The target is the bacterial antitoxin HicB.

Target sequence: MLAYKIQTTPDDNGTFLVTCPDLPEVTTYGEDGPSVLSNAVSAIEEAIAARIAEGAEIPTPALKAGDSVARLPALTAVKTLLYMALKAQGMSRAELARRLGWHREQVDRLFRLDHASRLDQLEAAFDALGRTLDVRVLEAA

Starting minibinder sequence: MIEIGVKRGKNVKVYAKLRNKDGKRAYMFVILKPLSLVSEEEIEEAIEKLLKKAEKVLEKKLN

Predicted complex (target, then binder):
Amino acid sequence: MLAYKIQTTPDDNGTFLVTCPDLPEVTTYGEDGPSVLSNAVSAIEEAIAARIAEGAEIPTPALKAGDSVARLPALTAVKTLLYMALKAQGMSRAELARRLGWHREQVDRLFRLDHASRLDQLEAAFDALGRTLDVRVLEAA
Amino acid sequence: MIEIGVKRGKNVKVYAKLRNKDGKRAYMFVILKPLSLVSEEEIEEAIEKLLKKAEKVLEKKLN
């Protein structure tokens, strides 16, 4: 699970302004609770995609008990965590491709959040980084 | 500067990418409905609402 804290404040016209402290470029709005949450998730995904495209770091969420959070969709979360692991180890995409025996394009697709990557490829990439992708199903909050 | 656009994926999303003269950025996204369920008129209306909100954010948050 990957989730970032969001903050909502009342704004004009019955709308709510939504921000994300860990990703300051995220500023959006919604008209009700569901739209606040879905719009926040989309803005966070775009911010992450932009940072990945720039080779920038993705911050680890700074969560506290009781925070309002935007949980990222599972595929986005796995891809973001893979990027963070690659970045933390200082490994290039070329080296990852070499370890997997893949063409560079196959690795690049893993880091495109809008690409529907196969789970077995994501697992193989984590294995090549010395990591294990562990999947759990939790009760709905 | 405000860049407005539409992404037509599974759901239609309208977005604004803001940048002030100091280079600070903000991303705004509004999710509509799946493409088969949203009209072009709804998209145009969402863009107009988004632009007005983006102008306020640029002025108030990024200046």

All structures and binding effects below are computed by a structure prediction model, so they are plausible estimates rather than measurements.

## Round 1: Gly9 and Asn11

Changing binder glycine 9 to glutamate and asparagine 11 to tyrosine leaves predicted binding about the same. Neither position, in a loop and the second strand respectively, holds a steady target contact before or after. The starting design remains the template, the best design so far, on which each round builds.

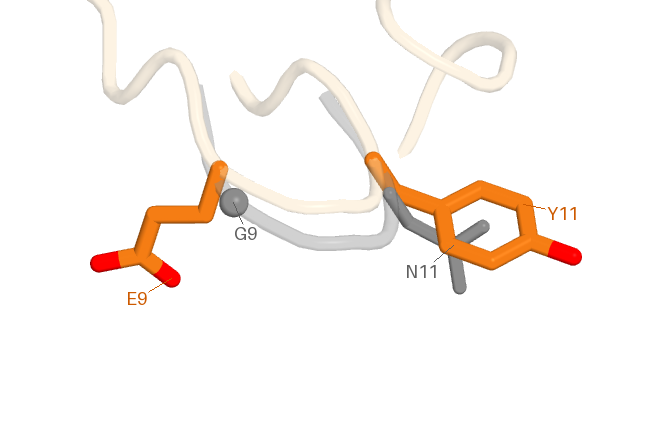
Glycine 9 to glutamate and asparagine 11 to tyrosine, with old side chains gray and new ones orange; target residues, blue in other close-ups, are too distant to appear. The close-ups each come from a single predicted structure, whose polar contacts are dashed; the text follows the consensus of the predictions, so the two can differ.

## Round 2: Gly9

The calculation is indifferent to glycine 9 to aspartate. Like glutamate, this shorter acid finds no lasting partner on the target, and the template is unchanged.

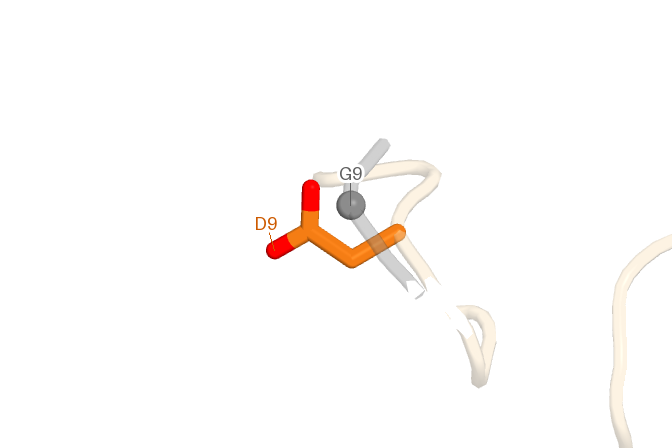
Glycine 9 to aspartate, with no target residue in range.

## Round 3: Tyr27

Tyrosine 27 to glutamine is predicted to diminish binding and is not retained. In the binder's third strand, Tyr27 forms backbone hydrogen bonds with target Glu25 and Thr27 and rests against Glu25, Glu46, Ala47 and Ala50. The variant cannot be placed reliably. Glutamine could make the same backbone bonds, so the likely loss is the ring's broad packing surface.

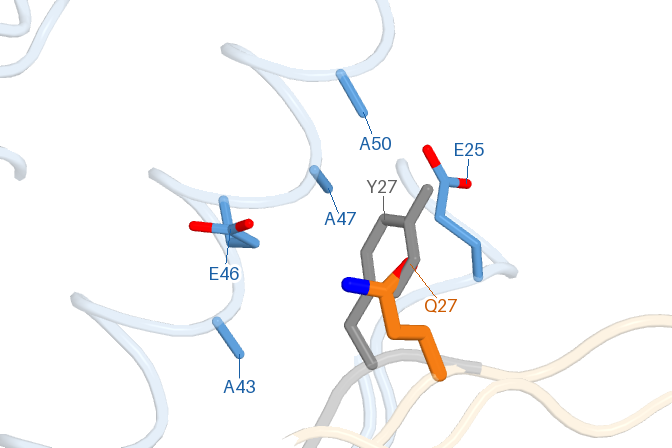
Tyrosine 27 to glutamine, with target Glu25, Ala43, Glu46, Ala47 and Ala50.

## Round 4: Ala26 and Met28

The calculation disfavors alanine 26 to glutamine combined with methionine 28 to tyrosine. In the template's third strand, Ala26 only grazes target Glu25 and Thr27, while Met28 lies along Thr27, Thr28 and Tyr29. A rigid ring may fit there less well than flexible methionine, but the variant's placement is uncertain and neither substitution is isolated. Both are dropped.

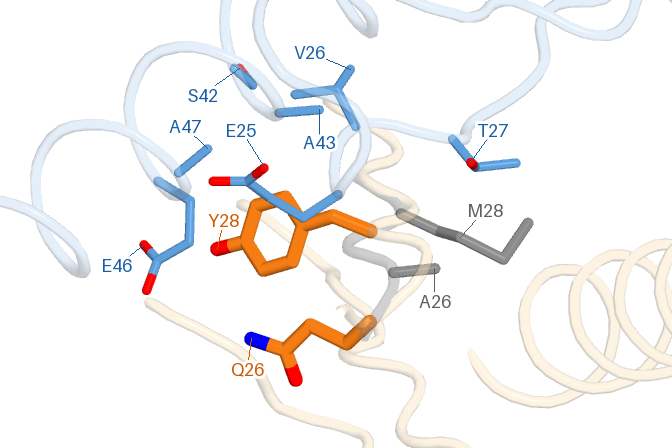
Alanine 26 to glutamine and methionine 28 to tyrosine, overlaid on the template's pose, with target residues including Glu25, Val26 and Thr27.

## Round 5: Lys10 and Glu55

Lysine 10 to glutamate with glutamate 55 to leucine is roughly neutral in the calculation. These binder positions, in a loop and the helix respectively, have no persistent target contact in either version. The template stands.

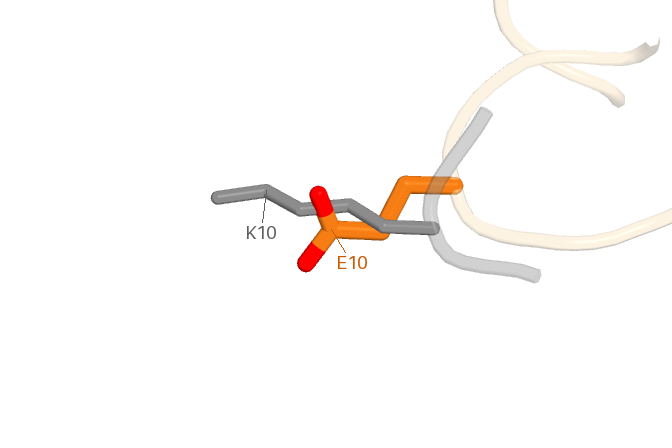
Lysine 10 to glutamate, with no target residue nearby.

## Round 6: Val30 and Lys53

Together, valine 30 to tryptophan and lysine 53 to tyrosine are predicted to diminish binding. Binder Val30, in the third strand, touches target Tyr29. From the binder's helix, Lys53 forms salt bridges with target Asp11 and Asp12, hydrogen-bonds to Thr15, and leans on Thr15 and Tyr29. Lost charge or added bulk could be responsible, but the variant has no dependable binding geometry to examine. It is set aside.

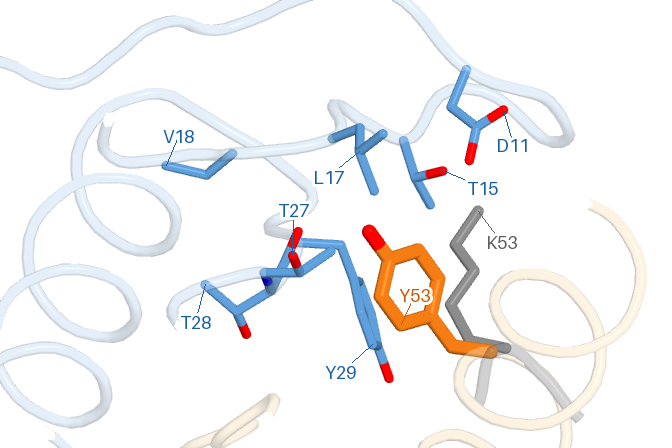
Lysine 53 to tyrosine, overlaid on the template's pose, with target residues including Asp11, Thr15 and Tyr29.

## Round 7: Arg25

Arginine 25 to leucine is disfavored by the calculation. Binder Arg25, in the third strand, makes a salt bridge with target Glu54 that leucine cannot form. The variant docks without confidence, suggesting that this charge pair helps position the strand. Arg25 stays.

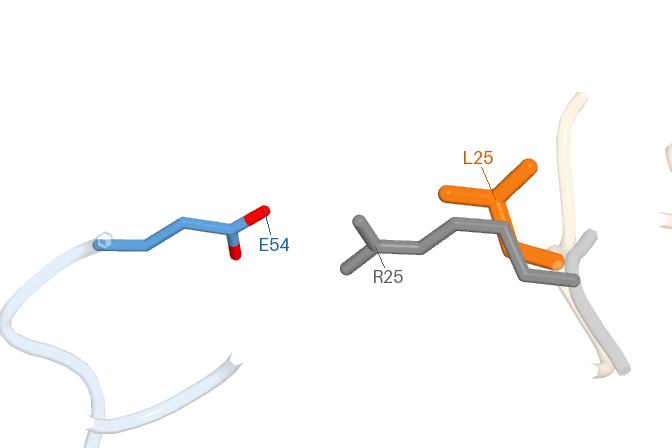
Arginine 25 to leucine, with target Glu54.

## Round 8: Ala26 and Met28

Alanine 26 to tyrosine plus methionine 28 to glutamate is predicted to diminish binding sharply. No trustworthy complex emerges, and the pair is discarded. Glutamate may be costly to bury where methionine covers target Thr27 through Tyr29, and tyrosine may crowd the paired strands, but their effects cannot be separated.

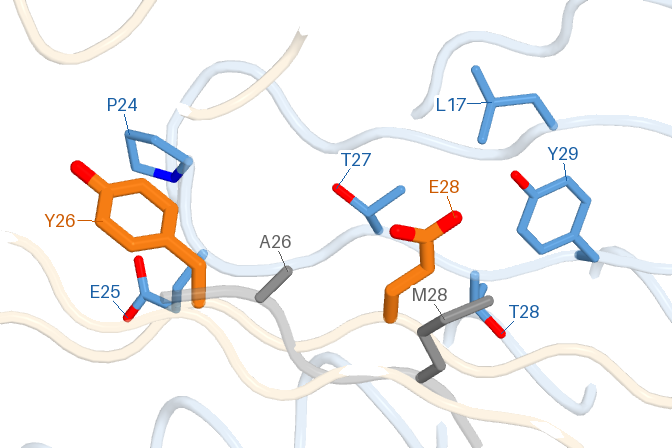
Alanine 26 to tyrosine and methionine 28 to glutamate, with target residues including Glu25, Thr27, Thr28 and Tyr29.

## Round 9: Lys13

Predicted binding hardly moves on changing lysine 13 to arginine. Binder Lys13, in the second strand, brushes target Ser42, whereas arginine has no stable contact. Elsewhere, binder Leu50 gains packing against target Tyr29, and binder Ile31 loses it against target Ser42. The template is kept.

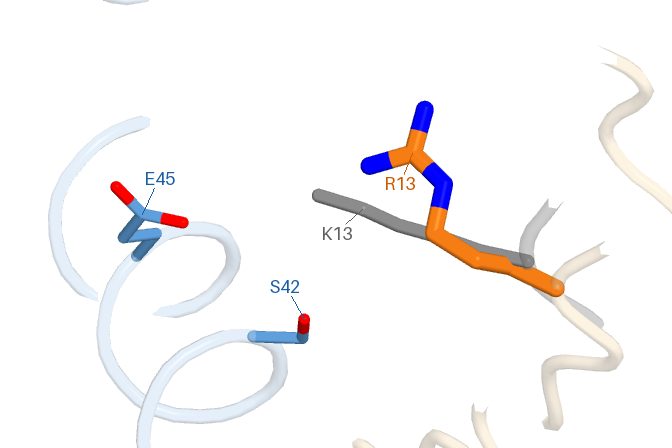
Lysine 13 to arginine, with target Ser42 and Glu45.

## Round 10: Ile31

Isoleucine 31 to asparagine is predicted to boost binding greatly. In the binder's third strand, Ile31 sits against target Ser38 and Ser42, with a backbone hydrogen bond to Asn39. Asparagine keeps that bond and adds hydrogen bonds to the Ser38 backbone and to Asn39 and Ser42. Its amide both donates and accepts, so it probably satisfies polar groups on this target helix that isoleucine merely covers. This variant becomes the template.

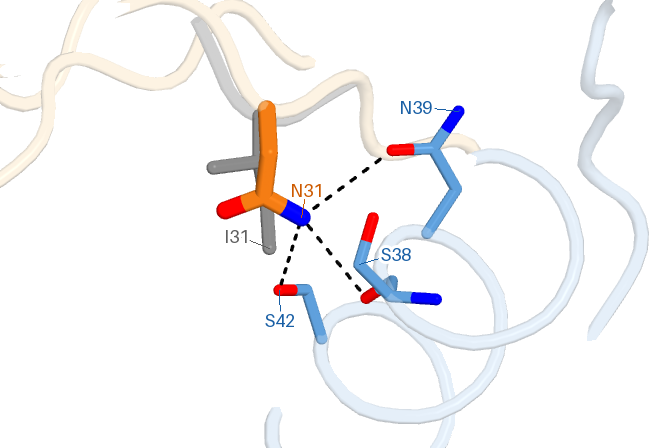
Isoleucine 31 to asparagine, with target Ser38, Asn39 and Ser42.

## Round 11: Ala26

On its own, alanine 26 to lysine is disfavored by the calculation. Lysine lies more fully against target Glu25 and Thr27 and hydrogen-bonds to the Pro24 backbone. These added contacts do not explain the result, although confining a long, charged side chain may carry a cost. The template keeps Ala26.

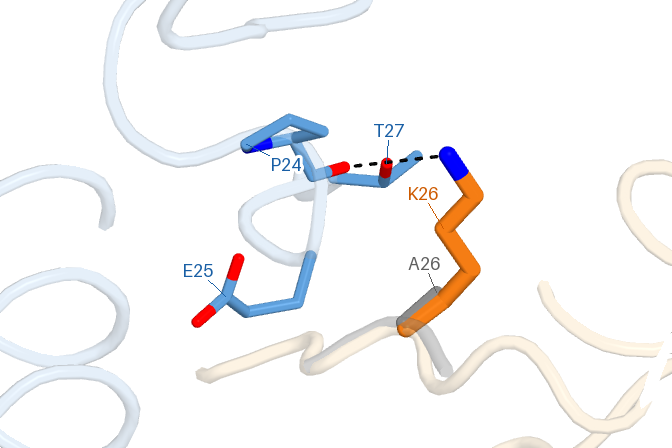
Alanine 26 to lysine, with target Pro24, Glu25 and Thr27.

## Round 12: Phe29 and Leu58

Phenylalanine 29 to valine with leucine 58 to tyrosine is favored by the calculation. In the binder's third strand, Val29 preserves the backbone hydrogen bond to target Thr28 and the packing against Ser42 and Ala43, but no longer reaches Glu46. Binder Asn31 gains a further hydrogen bond to target Ser38, perhaps because a smaller neighbor lets the strand settle. Position 58, on the binder's helix, has no steady target contact either way, yet an indirect contribution cannot be excluded. Both substitutions enter the template.

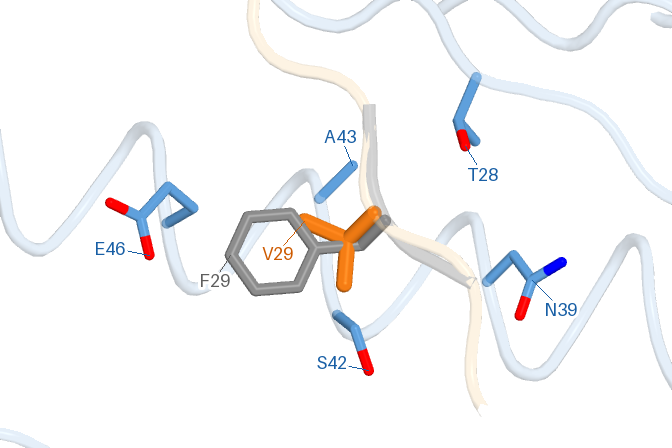
Phenylalanine 29 to valine, with target Thr28, Asn39, Ser42, Ala43 and Glu46.

## Round 13: Lys53

Changing lysine 53 to aspartate is strongly disfavored by the calculation. Aspartate touches and hydrogen-bonds to target Tyr29 but gives up the Thr15 contacts and the salt bridges to Asp11 and Asp12. Binder Lys56, which bridges to both aspartates in the current template, loses them too. Repulsion from this acidic patch is a likely cause, and Lys53 is retained.

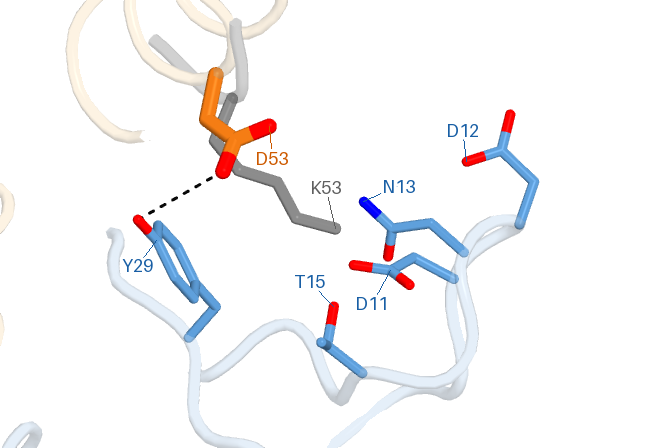
Lysine 53 to aspartate, with target Asp11, Asp12, Asn13, Thr15 and Tyr29.

## Round 14: Leu50 and Val57

Leucine 50 to lysine and valine 57 to isoleucine, both in the binder's helix, are together predicted to diminish binding markedly. Lys50 presses against target Tyr29, which leucine only skims, and Ile57 meets target Thr27 as valine does. Binder Val30 gains contact with target Asn39, while binder Lys53 stops packing against target Thr15. These modest shifts do not readily explain so large an effect. Neither substitution is kept.

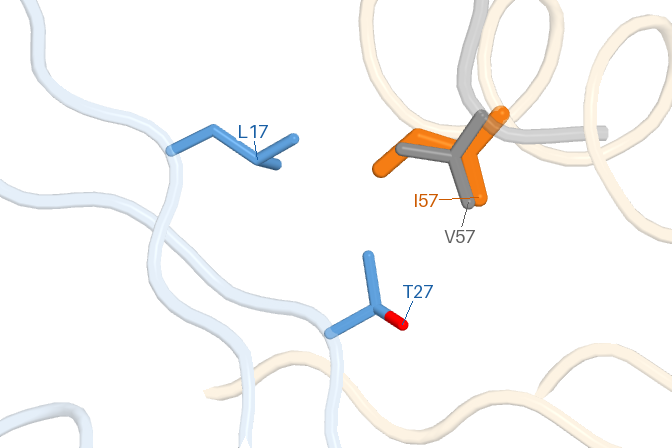
Valine 57 to isoleucine, with target Leu17 and Thr27.

## Round 15: Ala26 and Val30

Pairing alanine 26 to histidine with valine 30 to tryptophan is heavily disfavored by the calculation. Histidine rests on target Glu25 and Thr27 and hydrogen-bonds to the latter, while tryptophan extends beyond target Tyr29 to Gly30 and Glu31. However, binder Lys61 loses its hydrogen bond to target Thr27. The bulkier side chains may disturb the seating of the binder's helix, and the template is unchanged.

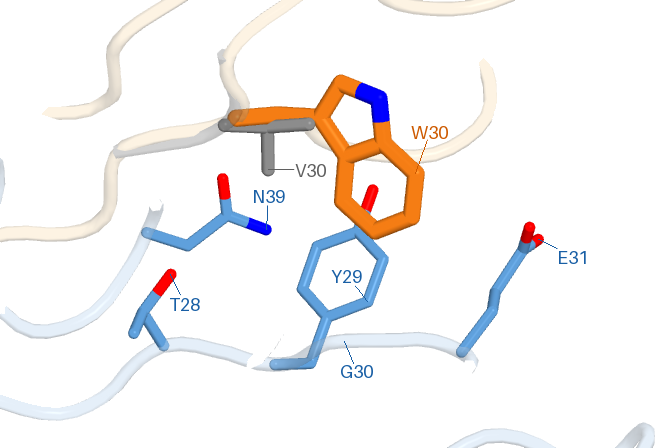
Valine 30 to tryptophan, with target Thr28, Tyr29, Gly30, Glu31 and Asn39.

## Round 16: Val30 and Lys56

With valine 30 to glutamate and lysine 56 to glutamate, binding is predicted to diminish steeply. Binder Glu30 keeps the contact with target Tyr29 and adds a hydrogen bond, and binder Lys49 and Leu50 also close in on that residue. But Glu56 replaces lysine's salt bridges with a like charge near target Asp11, and binder Lys53 loses its bridge to Asp12. The electrostatic penalty plausibly outweighs the new contacts. The pair is rejected.

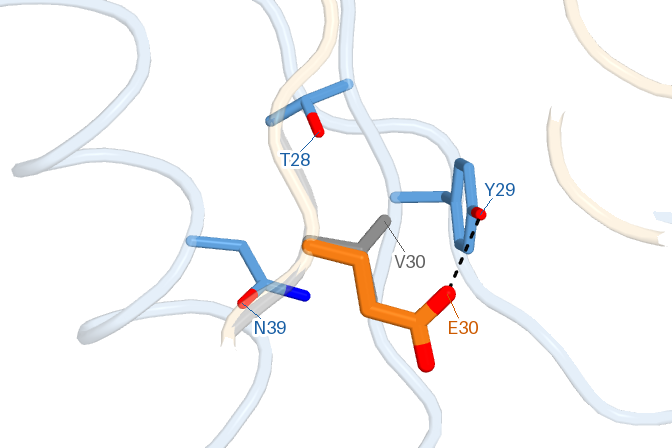
Valine 30 to glutamate, with target Thr28, Tyr29 and Asn39.

## Round 17: Val29 and Asn31

Reverting valine 29 to phenylalanine and asparagine 31 to isoleucine is strongly disfavored by the calculation. Phenylalanine regains contact with target Glu46, but isoleucine cannot make asparagine's side-chain hydrogen bonds to Ser38, Asn39 and Ser42. This agrees with round 10 and suggests that binder Tyr58, still present, cannot sustain the predicted gains alone. Val29 and Asn31 remain in the template.

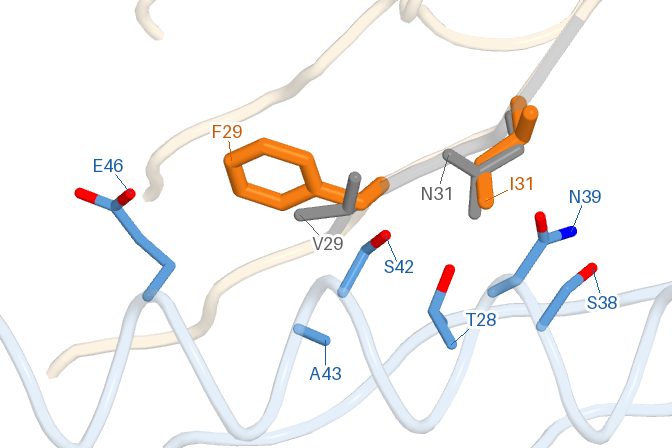
Valine 29 to phenylalanine and asparagine 31 to isoleucine, with target residues including Ser38, Asn39, Ser42 and Glu46.

## Round 18: Ala26 and Lys53

Alanine 26 to glutamate alongside lysine 53 to glutamine is predicted to diminish binding. Glutamate hydrogen-bonds to target Thr27 but lies against the similarly charged Glu25. Glutamine still touches target Tyr29 while losing Asp11, Asp12 and Thr15. Either substitution could contribute, and neither is carried forward.

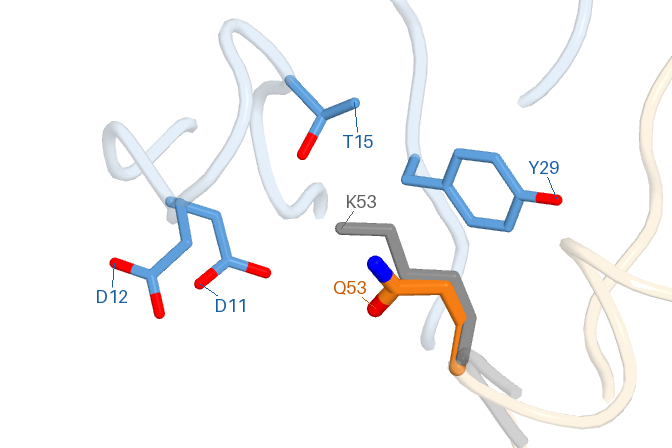
Lysine 53 to glutamine, with target Asp11, Asp12, Thr15 and Tyr29.

## Round 19: Met28 and Lys56

Methionine 28 to leucine with lysine 56 to glutamate is disfavored by the calculation. Leucine covers target Thr28 and Tyr29 but misses Thr27, and glutamate again puts negative charge near target Asp11. Binder Lys53 also loses its hold on target Thr15. Reduced packing and repulsion may both matter, and the template stands.

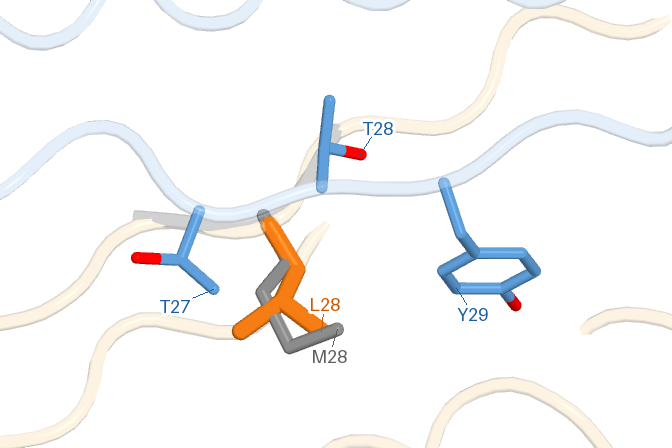
Methionine 28 to leucine, with target Thr27, Thr28 and Tyr29.

## Final design and target preferences

The best design is the template from round 12, carrying isoleucine 31 to asparagine, phenylalanine 29 to valine and leucine 58 to tyrosine. The calculation strongly favors it over the start and models its interface with confidence.

Final sequence: MIEIGVKRGKNVKVYAKLRNKDGKRAYMVVNLKPLSLVSEEEIEEAIEKLLKKAEKVYEKKLN

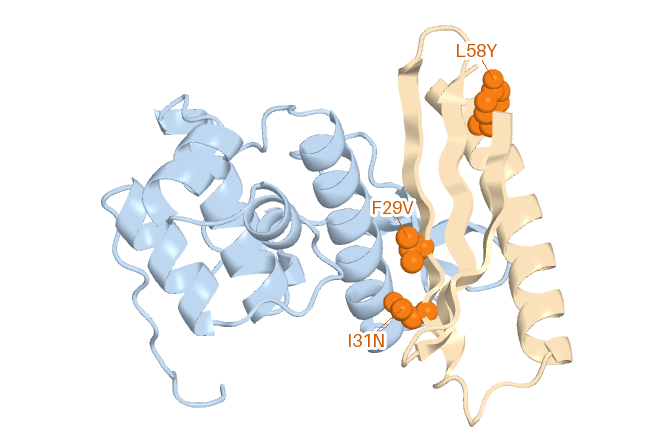
The final complex, with the target pale blue, the binder pale orange and side chains that differ from the start as orange spheres.

The predictions favor a binder strand that pairs with the target backbone at Glu25 and Thr27. Along it, the clearest gain comes from Asn31, whose amide matches target Ser38, Asn39 and Ser42. Single substitutions also support a positive Arg25 opposite target Glu54, a small Ala26, and an aromatic Tyr27 against the target helix. Flexible, nonpolar Met28 and compact Val29 and Val30 appear to suit the binder strand, though they are tested only in paired substitutions.

On the binder's helix, the predictions favor positive charge at Lys53, and probably Lys56, facing target Asp11 and Asp12. Binder Val57 and Lys61 engage target Thr27, and binder Lys17 in the second strand pairs with target Glu46, but their individual contributions are untested.

Substitutions at binder positions 9, 10, 11, 13 and 55 make little predicted difference. The calculation argues against acids facing the target's aspartates, a nonpolar side chain at binder position 31, and larger residues at 26 and possibly 30, even when they add contacts.